Target, a thioredoxin-like fold domain-containing protein from Acidobacteriota: MAVSVIEILGSGCPHCYETFRVVRHVVDEAKLACRLDKVESLERMADLGVVSTPAIAFDGKVVFSGRIPKSEEVRRLLGLV

Starting antibody Fv, numbered sequentially along each chain: VH: DVQLQESGPSLVKPSQTLSLTCSVTGDSSSIQFWSWIRKFPGNRLEYMGYVSKSGSTYYNPSLKSRISITRDTSKNQYYLDLNSVTTEDTATYYCANDRLDYWGQGTLVTVSA VL: DIVLTQSPATLSVTPGNSVSLSCRASQSVFSRLHWYQQKSHESPRLLIKAASTLMSGIPSRFSGSGSGTDFTLSINSVETEDFGMYFCQQSFSSPLTFGGGTKLEIK

Here is the predicted structure of the unmutated complex.
């Protein structure tokens, strides 16, 4: 199933901004039709069970956390490689 | 349920480091982030930052890298260090969980020469 | 930072009367707006989460409404135990911010 919503979870820190930038680049490069949200809500992060930031969630499921992903890792998570 | 208790000195001199401990008892297994908040004289509340179970942190930019929040998960304790304090840091300091629905009782810290 | 402006700063009320407290956000926080009560010598107590959801154990005379930028906490038939400070708090954008508070006092 194609991902509808990607959430980049974490407060406004440099690592969180860079994670958003990397994911945005891959989504744009692949011309995906998903929504990309930057989420700074602590209760949303708690609801999803985030234990490390930055985190990436696809359709409400955390798929990556704890560091800035490389573009290749994002492509793999999205099934593009 | 969970209970939080702040501890540390009640008086700190200007330019020193304010160091506080949040001790957590009860069932905290569902809590992912631990927050520090302070209340100034005059009832202004300021969110200071958090630390996660894994050690991820967030610090309010207003604190200009003076803040450090750390944890010792084996003791279920969470620590606030605030460097280079001035009298403007006089406040009641609270620890709280991620949803801000569990709070400690607060500890007043006075910064005075 | 998202600024939350609470009004009035002080509200004097006779027990039994109803009141409304206002919180206005400097930009939309959608429904990520929460209300706290803080009585003297106590820590803040969460009353309403997400604009309108009453927390367990909070009397039904409390209610919240609004979305976006304008929010209201209503207390129907104020009781003597309700006097104290009330704060709104937004959790939409970091840093999390609080309003300046409304003091509810006996008239």
């Amino acid at each position: 199933m194609a991902v509808s919503v990607i959430e980049i979870l974490g407060s406004g820190c440099p690592h969180c901004y860079e994670t958003f930038r990397v994911v945005r680049h891959v989504v744009d490069e692949a011309k995906l039709a998903c929504r990309l949200d930057k989420v700074e809500s602590l209760e949303r992060m708690a609801d999803l069970g985030v234990v490390s930031t930055p985190a990436i969630a696809f359709d409400g499921k955390v798929v990556f956390s704890g560091r800035i992903p490389k573009s290749e890792e994002v492509r793999r998570l999205l099934g593009l490689v | 349920d969970v209970q939080l208790q702040e501890s540390g000195p009640s008086l700190v001199k200007p330019s020193q480091t304010l160091s506080l401990t949040c001790s957590v008892t009860g069932d905290s297994s569902s809590i992912q982030f631990w927050s520090w908040i302070r209340k100034f004289p005059g009832n202004r509340l300021e969110y200071m930052g958090y630390v996660s179970k894994s050690g991820s942190t967030y610090y309010n930019p207003s604190l200009k890298s003076r803040i450090s929040i750390t944890r010792d998960t084996s003791k279920n304790q969470y620590y606030l260090d605030l460097n280079s304090v001035t009298t403007e840091d006089t406040a009641t300091y609270y620890c709280a969980n991620d949803r801000l629905d569990y709070w400690g009782q607060g500890t007043l810290v006075t910064v005075s020469a | 930072d998202i600024v939350l402006t609470q009004s009035p700063a002080t509200l004097s009320v006779t027990p039994g009367n109803s009141v409304s407290l206002s919180c206005r956000a400097s930009q939309s926080v959608f429904s990520r707006l929460h209300w706290y009560q803080q009585k003297s010598h106590e820590s803040p107590r969460l009353l309403i989460k997400a604009a309108s959801t009453l927390m367990s154990g909070i009397p039904s005379r409390f209610s919240g409404s609004g979305s976006g930028t304008d929010f209201t906490l209503s207390i129907n038939s104020v009781e003597t135990e309700d006097f104290g400070m009330y704060f709104c708090q937004q959790s939409f954008s970091s840093p999390l911010t609080f309003g300046g508070g409304t003091k509810l006092e006996i008239k």

Every structure and every verdict on binding here is a computed prediction, not a measurement.

## Mutant 1: heavy-chain Asp98

Changing heavy-chain aspartate 98 to phenylalanine pushes predicted binding sharply downward from the starting design. Asp98, in CDR-H3, rests against the target's helical residues Leu42 and Ala46. A hydrophobic ring might seem to suit them, but the mutant has no reliable pose, perhaps because space is tight.

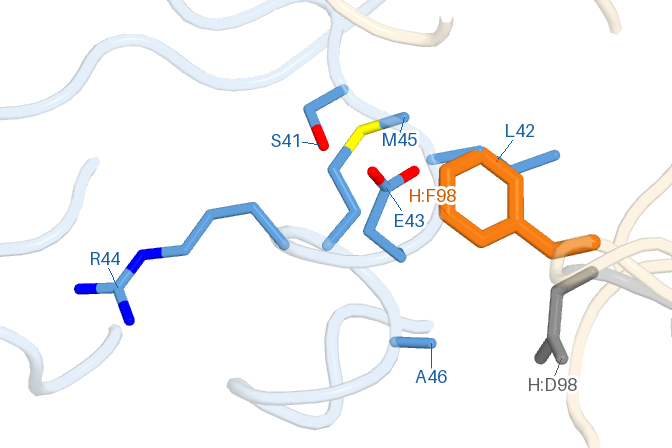
Heavy-chain aspartate 98 to phenylalanine, overlaid on the earlier pose near target Leu42 and Ala46, with the old side chain gray, the new one orange and target residues blue. Each close-up shows one of several predicted models, with close polar atoms joined by dashes; some don't hold up in repeat predictions, and the text doesn't count them.

## Mutant 2: heavy-chain Asp98

Relative to the starting design, heavy-chain aspartate 98 to lysine is predicted to strongly disfavor complex formation. Again no dependable pose emerges. Both replacements are longer than aspartate and lack its negative charge, so either size or charge could matter beside target Leu42 and Ala46.

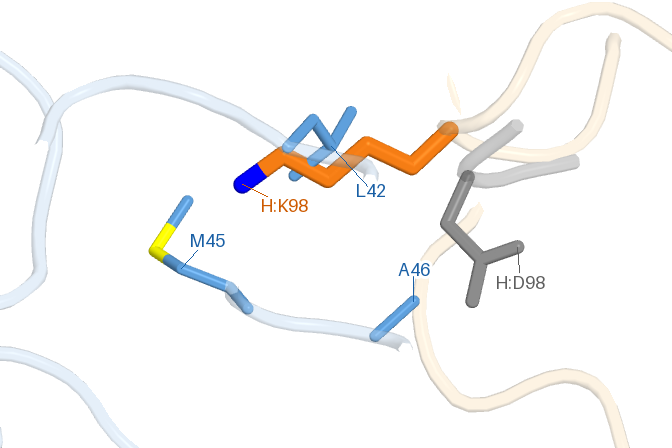
Heavy-chain aspartate 98 to lysine, overlaid on the earlier pose near target Leu42, Met45 and Ala46.

## Mutant 3: light-chain Arg32

With light-chain arginine 32 changed to asparagine, the antibody is expected to bind much more loosely. This CDR-L1 arginine touches and hydrogen-bonds to target Ser41 and forms a salt bridge with target Glu43. The mutant cannot be placed confidently; asparagine may lack the reach and charge to substitute.

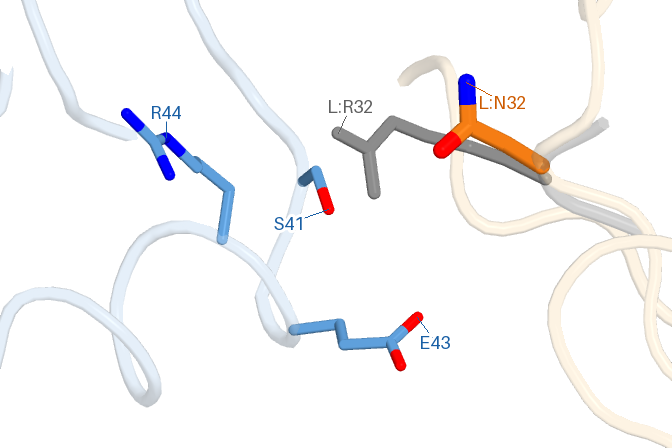
Light-chain arginine 32 to asparagine, near target Ser41, Glu43 and Arg44.

## Mutant 4: heavy-chain Arg99

Heavy-chain arginine 99 to tyrosine sends computed binding steeply down. Arg99, in CDR-H3, lies against target Ala46 and makes a salt bridge with target Asp47. The new pose is uncertain, but a neutral ring cannot supply that charge pairing, which plausibly explains the loss.

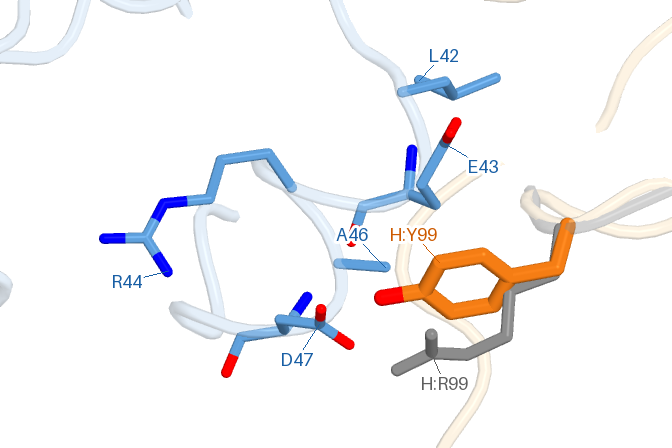
Heavy-chain arginine 99 to tyrosine, overlaid on the earlier pose near target Ala46 and Asp47.

## Mutant 5: heavy-chain Tyr50

Heavy-chain tyrosine 50 to aspartate appears, in the prediction, to make complex formation far less favorable. This CDR-H2 tyrosine hydrogen-bonds to target Ser11 and presses against Ser11, Leu42 and Met45. No trustworthy pose results. A short, charged side chain is probably a poor cover for that largely hydrophobic patch.

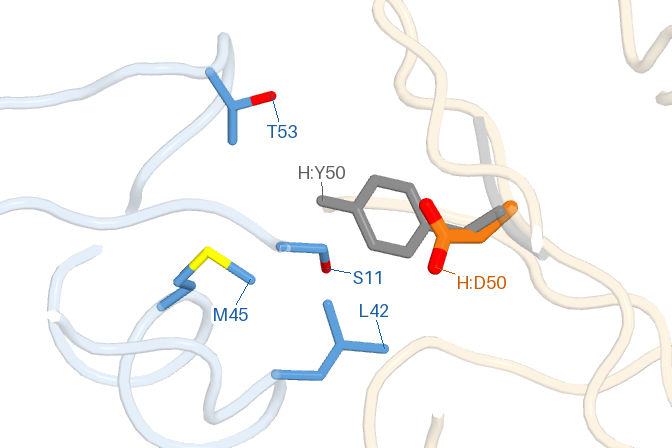
Heavy-chain tyrosine 50 to aspartate, overlaid on the earlier pose near target Ser11, Leu42 and Met45.

## Mutant 6: light-chain Ser94

After light-chain serine 94 is changed to asparagine, predicted binding is much looser. Ser94, in CDR-L3, nestles against target Ser11 and Glu40, hydrogen-bonding to the former and, through backbone, to the latter. Asparagine is also polar, yet gives no convincing pose, suggesting little room for a larger side chain.

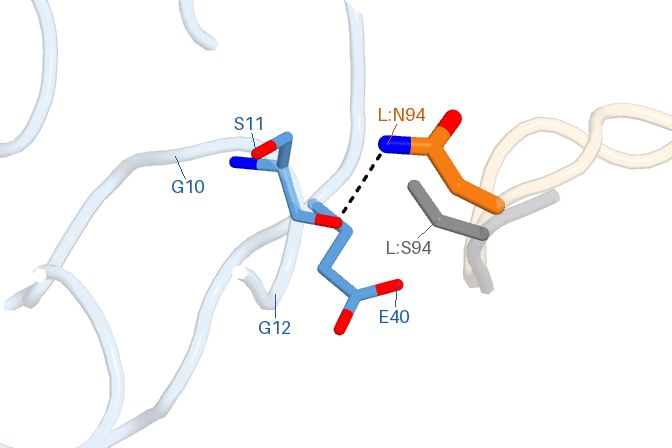
Light-chain serine 94 to asparagine, near target Ser11, Gly12 and Glu40.

## Mutant 7: heavy-chain Phe33

Heavy-chain phenylalanine 33 to arginine drives predicted binding far downward. The CDR-H1 ring contacts target Leu42, Met45, Val50 and Thr53. The mutant's placement is unresolved, but burying a charge among these mostly nonpolar side chains would likely be costly.

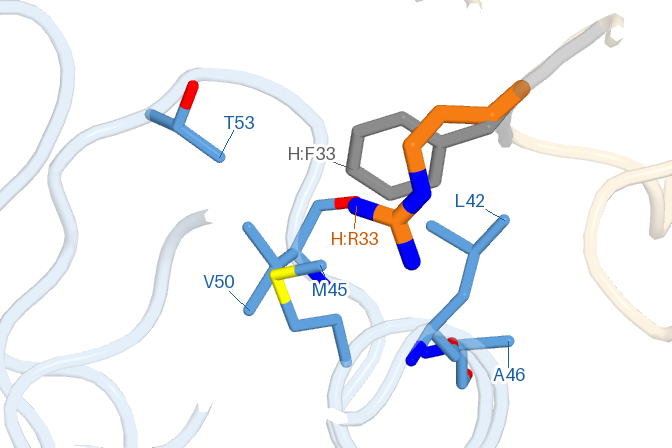
Heavy-chain phenylalanine 33 to arginine, overlaid on the earlier pose near target Leu42, Met45, Val50 and Thr53.

## Mutant 8: heavy-chain Tyr50

Relative to the starting design, still the best so far, heavy-chain tyrosine 50 to glutamine is computed to heavily disfavor the complex. Glutamine is neutral and could hydrogen-bond to target Ser11, but no reliable pose appears. Together with the aspartate result, this suggests that the ring's packing matters, and polarity alone is insufficient.

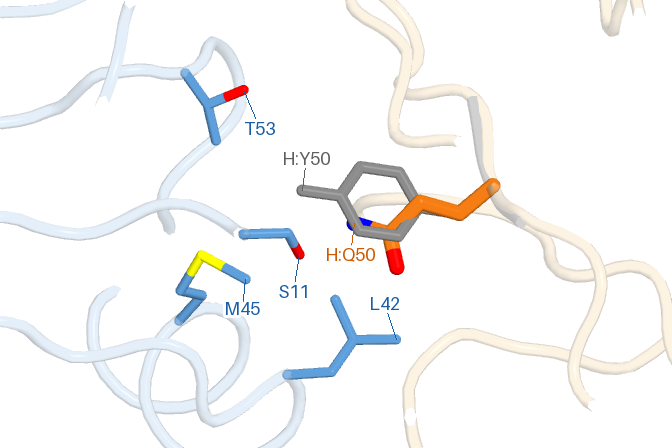
Heavy-chain tyrosine 50 to glutamine, overlaid on the earlier pose near target Ser11, Leu42 and Met45.

## Mutant 9: light-chain Ser94

With light-chain serine 94 changed to tryptophan, the modelled grip on the target is far weaker. The close fit against target Ser11 and Glu40 gives way to an uncertain pose. Two chemically different, larger residues now fare badly here, consistent with a cramped site.

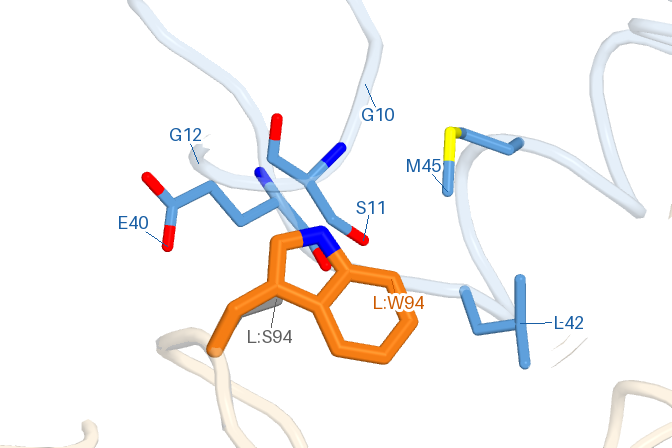
Light-chain serine 94 to tryptophan, overlaid on the earlier pose near target Ser11 and Glu40.

## Mutant 10: heavy-chain Ser52

Heavy-chain serine 52 to phenylalanine pushes predicted binding upward. The CDR-H2 serine makes one hydrogen bond, to the backbone of target Val51; the ring instead lies along the target loop of Val50, Val51, Ser52 and Thr53. Heavy-chain Phe33 lets go of Val50 and Thr53, while heavy-chain Tyr47 and Leu100 and light-chain Leu96 gain contact with target Leu42. The broader packing probably outweighs the lost hydrogen bond. This mutant becomes the best design so far.

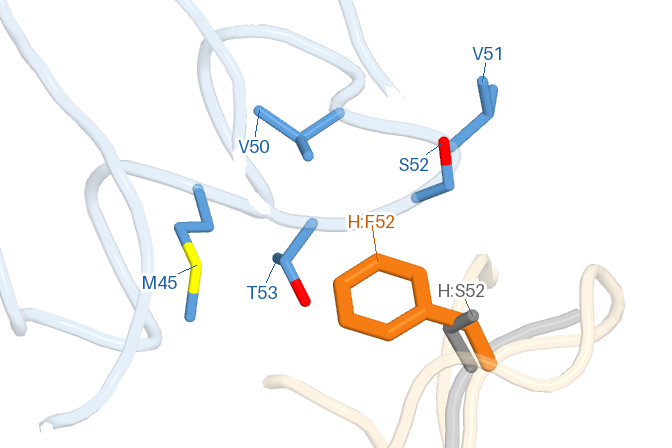
Heavy-chain serine 52 to phenylalanine, near target Val50, Val51, Ser52 and Thr53.

## Mutant 11: heavy-chain Ser56

Relative to the best design so far, heavy-chain serine 56 to glycine is predicted to favor complex formation. This CDR-H2 serine touches target Ser52 and hydrogen-bonds to the backbone of target Thr53, whereas glycine makes no lasting contact. Heavy-chain Gln32 gains contact with target Gly49, and heavy-chain Tyr50 leaves target Met45. These contacts do not readily explain the gain, though glycine may let the loop settle around the new ring. The change is carried forward with heavy-chain Phe52.

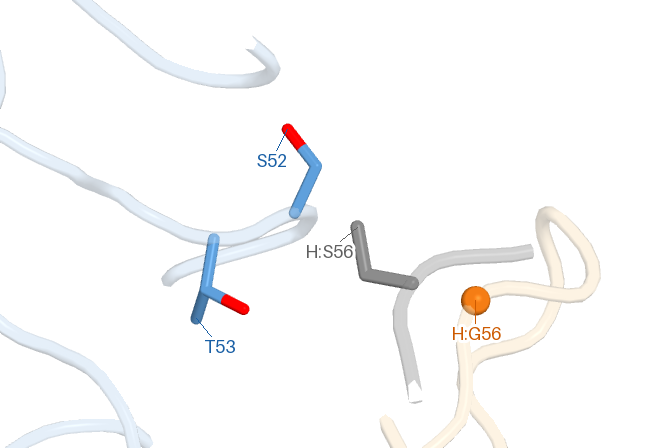
Heavy-chain serine 56 to glycine, near target Ser52 and Thr53.

## Mutant 12: light-chain Arg32

With light-chain arginine 32 changed to methionine, expected binding is much looser than for the best design so far. By now Arg32 no longer forms its salt bridge, but still touches and hydrogen-bonds to target Ser41. Methionine yields no dependable pose. It offers length without a hydrogen-bond donor, and asparagine offered the reverse, so the site may need both.

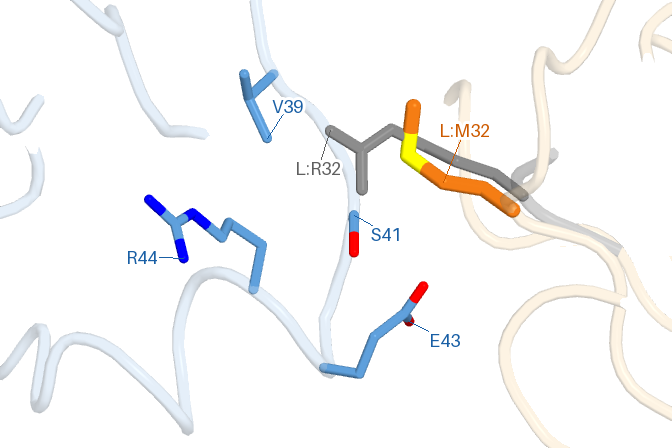
Light-chain arginine 32 to methionine, overlaid on the earlier pose near target Ser41 and Glu43.

## Mutant 13: light-chain Ser91

Light-chain serine 91 to aspartate leaves predicted binding about where it was. The CDR-L3 serine touches target Ser41 and hydrogen-bonds to target Glu43. Aspartate touches Ser41 and Leu42 and hydrogen-bonds to Ser41 and the backbone of Leu42 and Glu43, but brings its negative charge close to Glu43.

Light-chain Lys49 gains a salt bridge to Glu43, while light-chain His34 loses its hydrogen bond there and light-chain Arg32 approaches the like-charged target Arg44. Gains and costs seem to cancel, and serine stays.

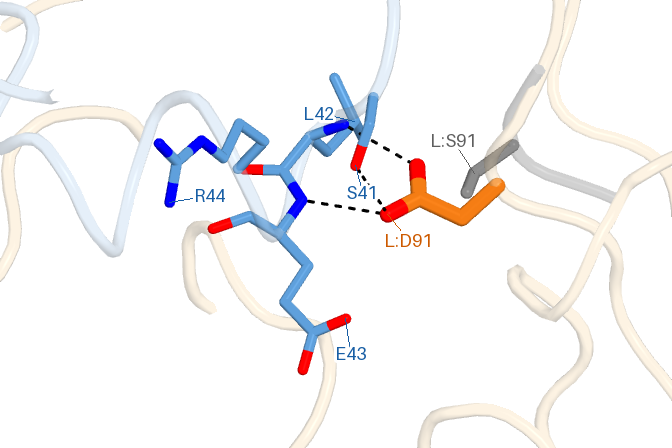
Light-chain serine 91 to aspartate, near target Ser41, Leu42, Glu43 and Arg44.

## Mutant 14: heavy-chain Arg99

Made on the best design so far, heavy-chain arginine 99 to tyrosine is again predicted to strongly disfavor the complex. Arg99 still contacts target Ala46 and pairs with Asp47, and the mutant again lacks a reliable pose. The CDR-H2 changes evidently do not make it dispensable.

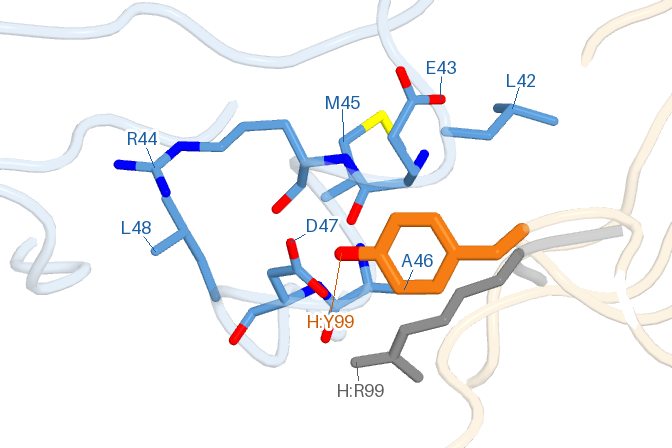
Heavy-chain arginine 99 to tyrosine, overlaid on the earlier pose near target Glu43, Ala46 and Asp47.

## Mutant 15: heavy-chain Arg99

With heavy-chain arginine 99 changed to leucine, the antibody is modelled to bind far more loosely. Leucine could in principle pack against target Ala46, yet no convincing pose emerges. Like tyrosine, it cannot form the salt bridge to target Asp47, pointing to positive charge as the likely requirement.

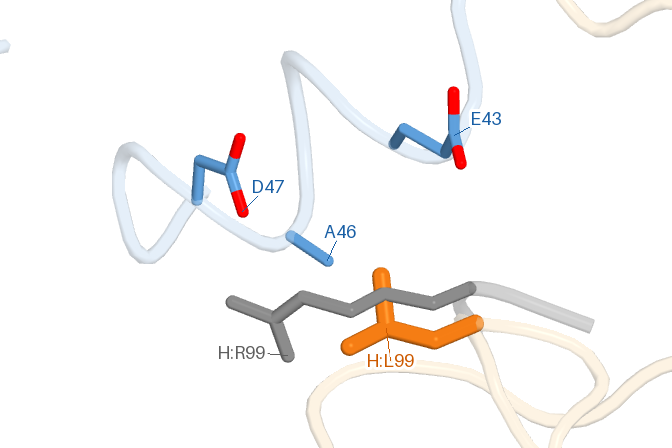
Heavy-chain arginine 99 to leucine, near target Glu43, Ala46 and Asp47.

## Mutant 16: heavy-chain Phe52

Changing heavy-chain phenylalanine 52 back to serine pushes computed binding sharply downward. The ring covering target Val50 through Thr53 is gone, and the pose becomes uncertain. The starting design tolerates serine here, but it also has heavy-chain Ser56 to hold that target loop. The benefit of glycine 56 therefore probably depends on the ring.

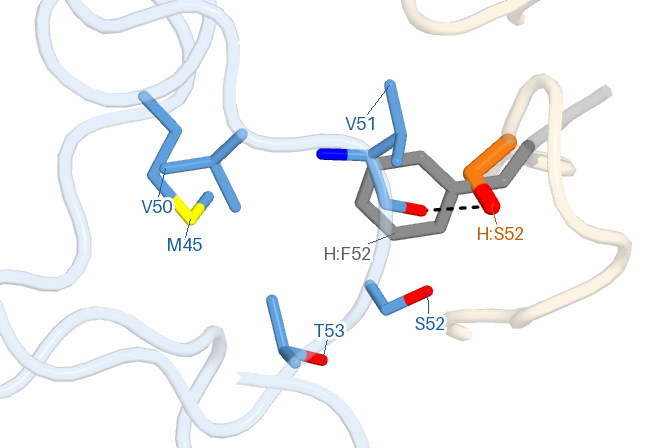
Heavy-chain phenylalanine 52 to serine, near target Val50, Val51, Ser52 and Thr53.

## Mutant 17: heavy-chain Tyr58

Relative to the best design so far, heavy-chain tyrosine 58 to serine is predicted to disfavor complex formation. The CDR-H2 tyrosine rests on target Ser11, which serine only grazes. Heavy-chain Tyr50 also loses its packing and hydrogen bond with Ser11, and light-chain Ser94 loses a hydrogen bond to target Glu40. The ring seems to brace these neighboring contacts.

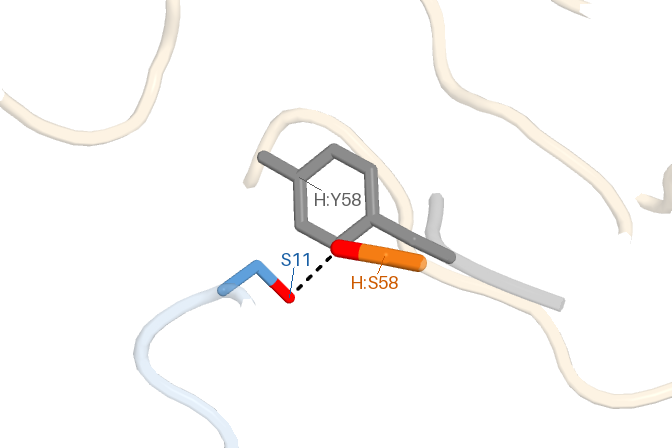
Heavy-chain tyrosine 58 to serine, near target Ser11.

## Mutant 18: light-chain Ser93

With light-chain serine 93 changed to aspartate, predicted binding is much looser. This CDR-L3 serine only brushes target Glu40, but aspartate puts a negative charge beside that acidic residue. Repulsion is the likely cause, without the compensating hydrogen bonds seen at light-chain position 91.

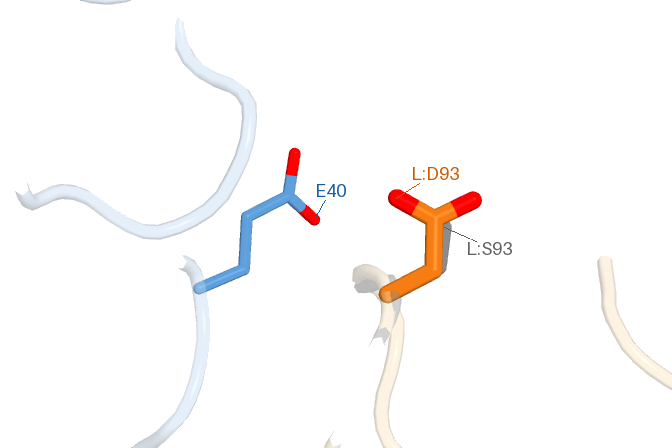
Light-chain serine 93 to aspartate, near target Glu40.

## What the target wants

The best design overall is mutant 11, carrying heavy-chain serine 52 to phenylalanine and serine 56 to glycine: VH: DVQLQESGPSLVKPSQTLSLTCSVTGDSSSIQFWSWIRKFPGNRLEYMGYVFKSGGTYYNPSLKSRISITRDTSKNQYYLDLNSVTTEDTATYYCANDRLDYWGQGTLVTVSA VL: DIVLTQSPATLSVTPGNSVSLSCRASQSVFSRLHWYQQKSHESPRLLIKAASTLMSGIPSRFSGSGSGTDFTLSINSVETEDFGMYFCQQSFSSPLTFGGGTKLEIK

It is predicted to bind far better than the starting design, with moderate confidence in the modelled interface.

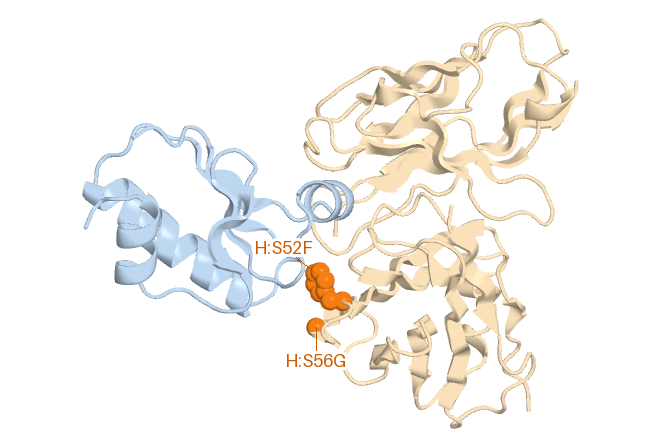
The whole final complex, with the target pale blue, the antibody pale orange and side chains that differ from the start as orange spheres.

The predictions favor aromatic cover from the heavy chain: Phe33 on target Leu42 and Met45, Tyr50 on Leu42 and Ser11, Tyr58 on Ser11, and Phe52 along Val50 through Thr53. Glycine at heavy-chain 56 helps when that last ring is present.

Along the target helix, they favor heavy-chain Arg99 paired with Asp47, the short, acidic heavy-chain Asp98 beside Ala46, and the long hydrogen-bond donor light-chain Arg32 at Ser41. Light-chain 91 accepts serine or aspartate near target Glu43, while light-chain 94 appears to need a small residue such as serine against target Ser11 and Glu40.

They disfavor swapping the interface rings for polar or charged side chains, replacing either arginine with a neutral residue, adding bulk at heavy-chain 98 or light-chain 94, and placing a negative charge beside target Glu40.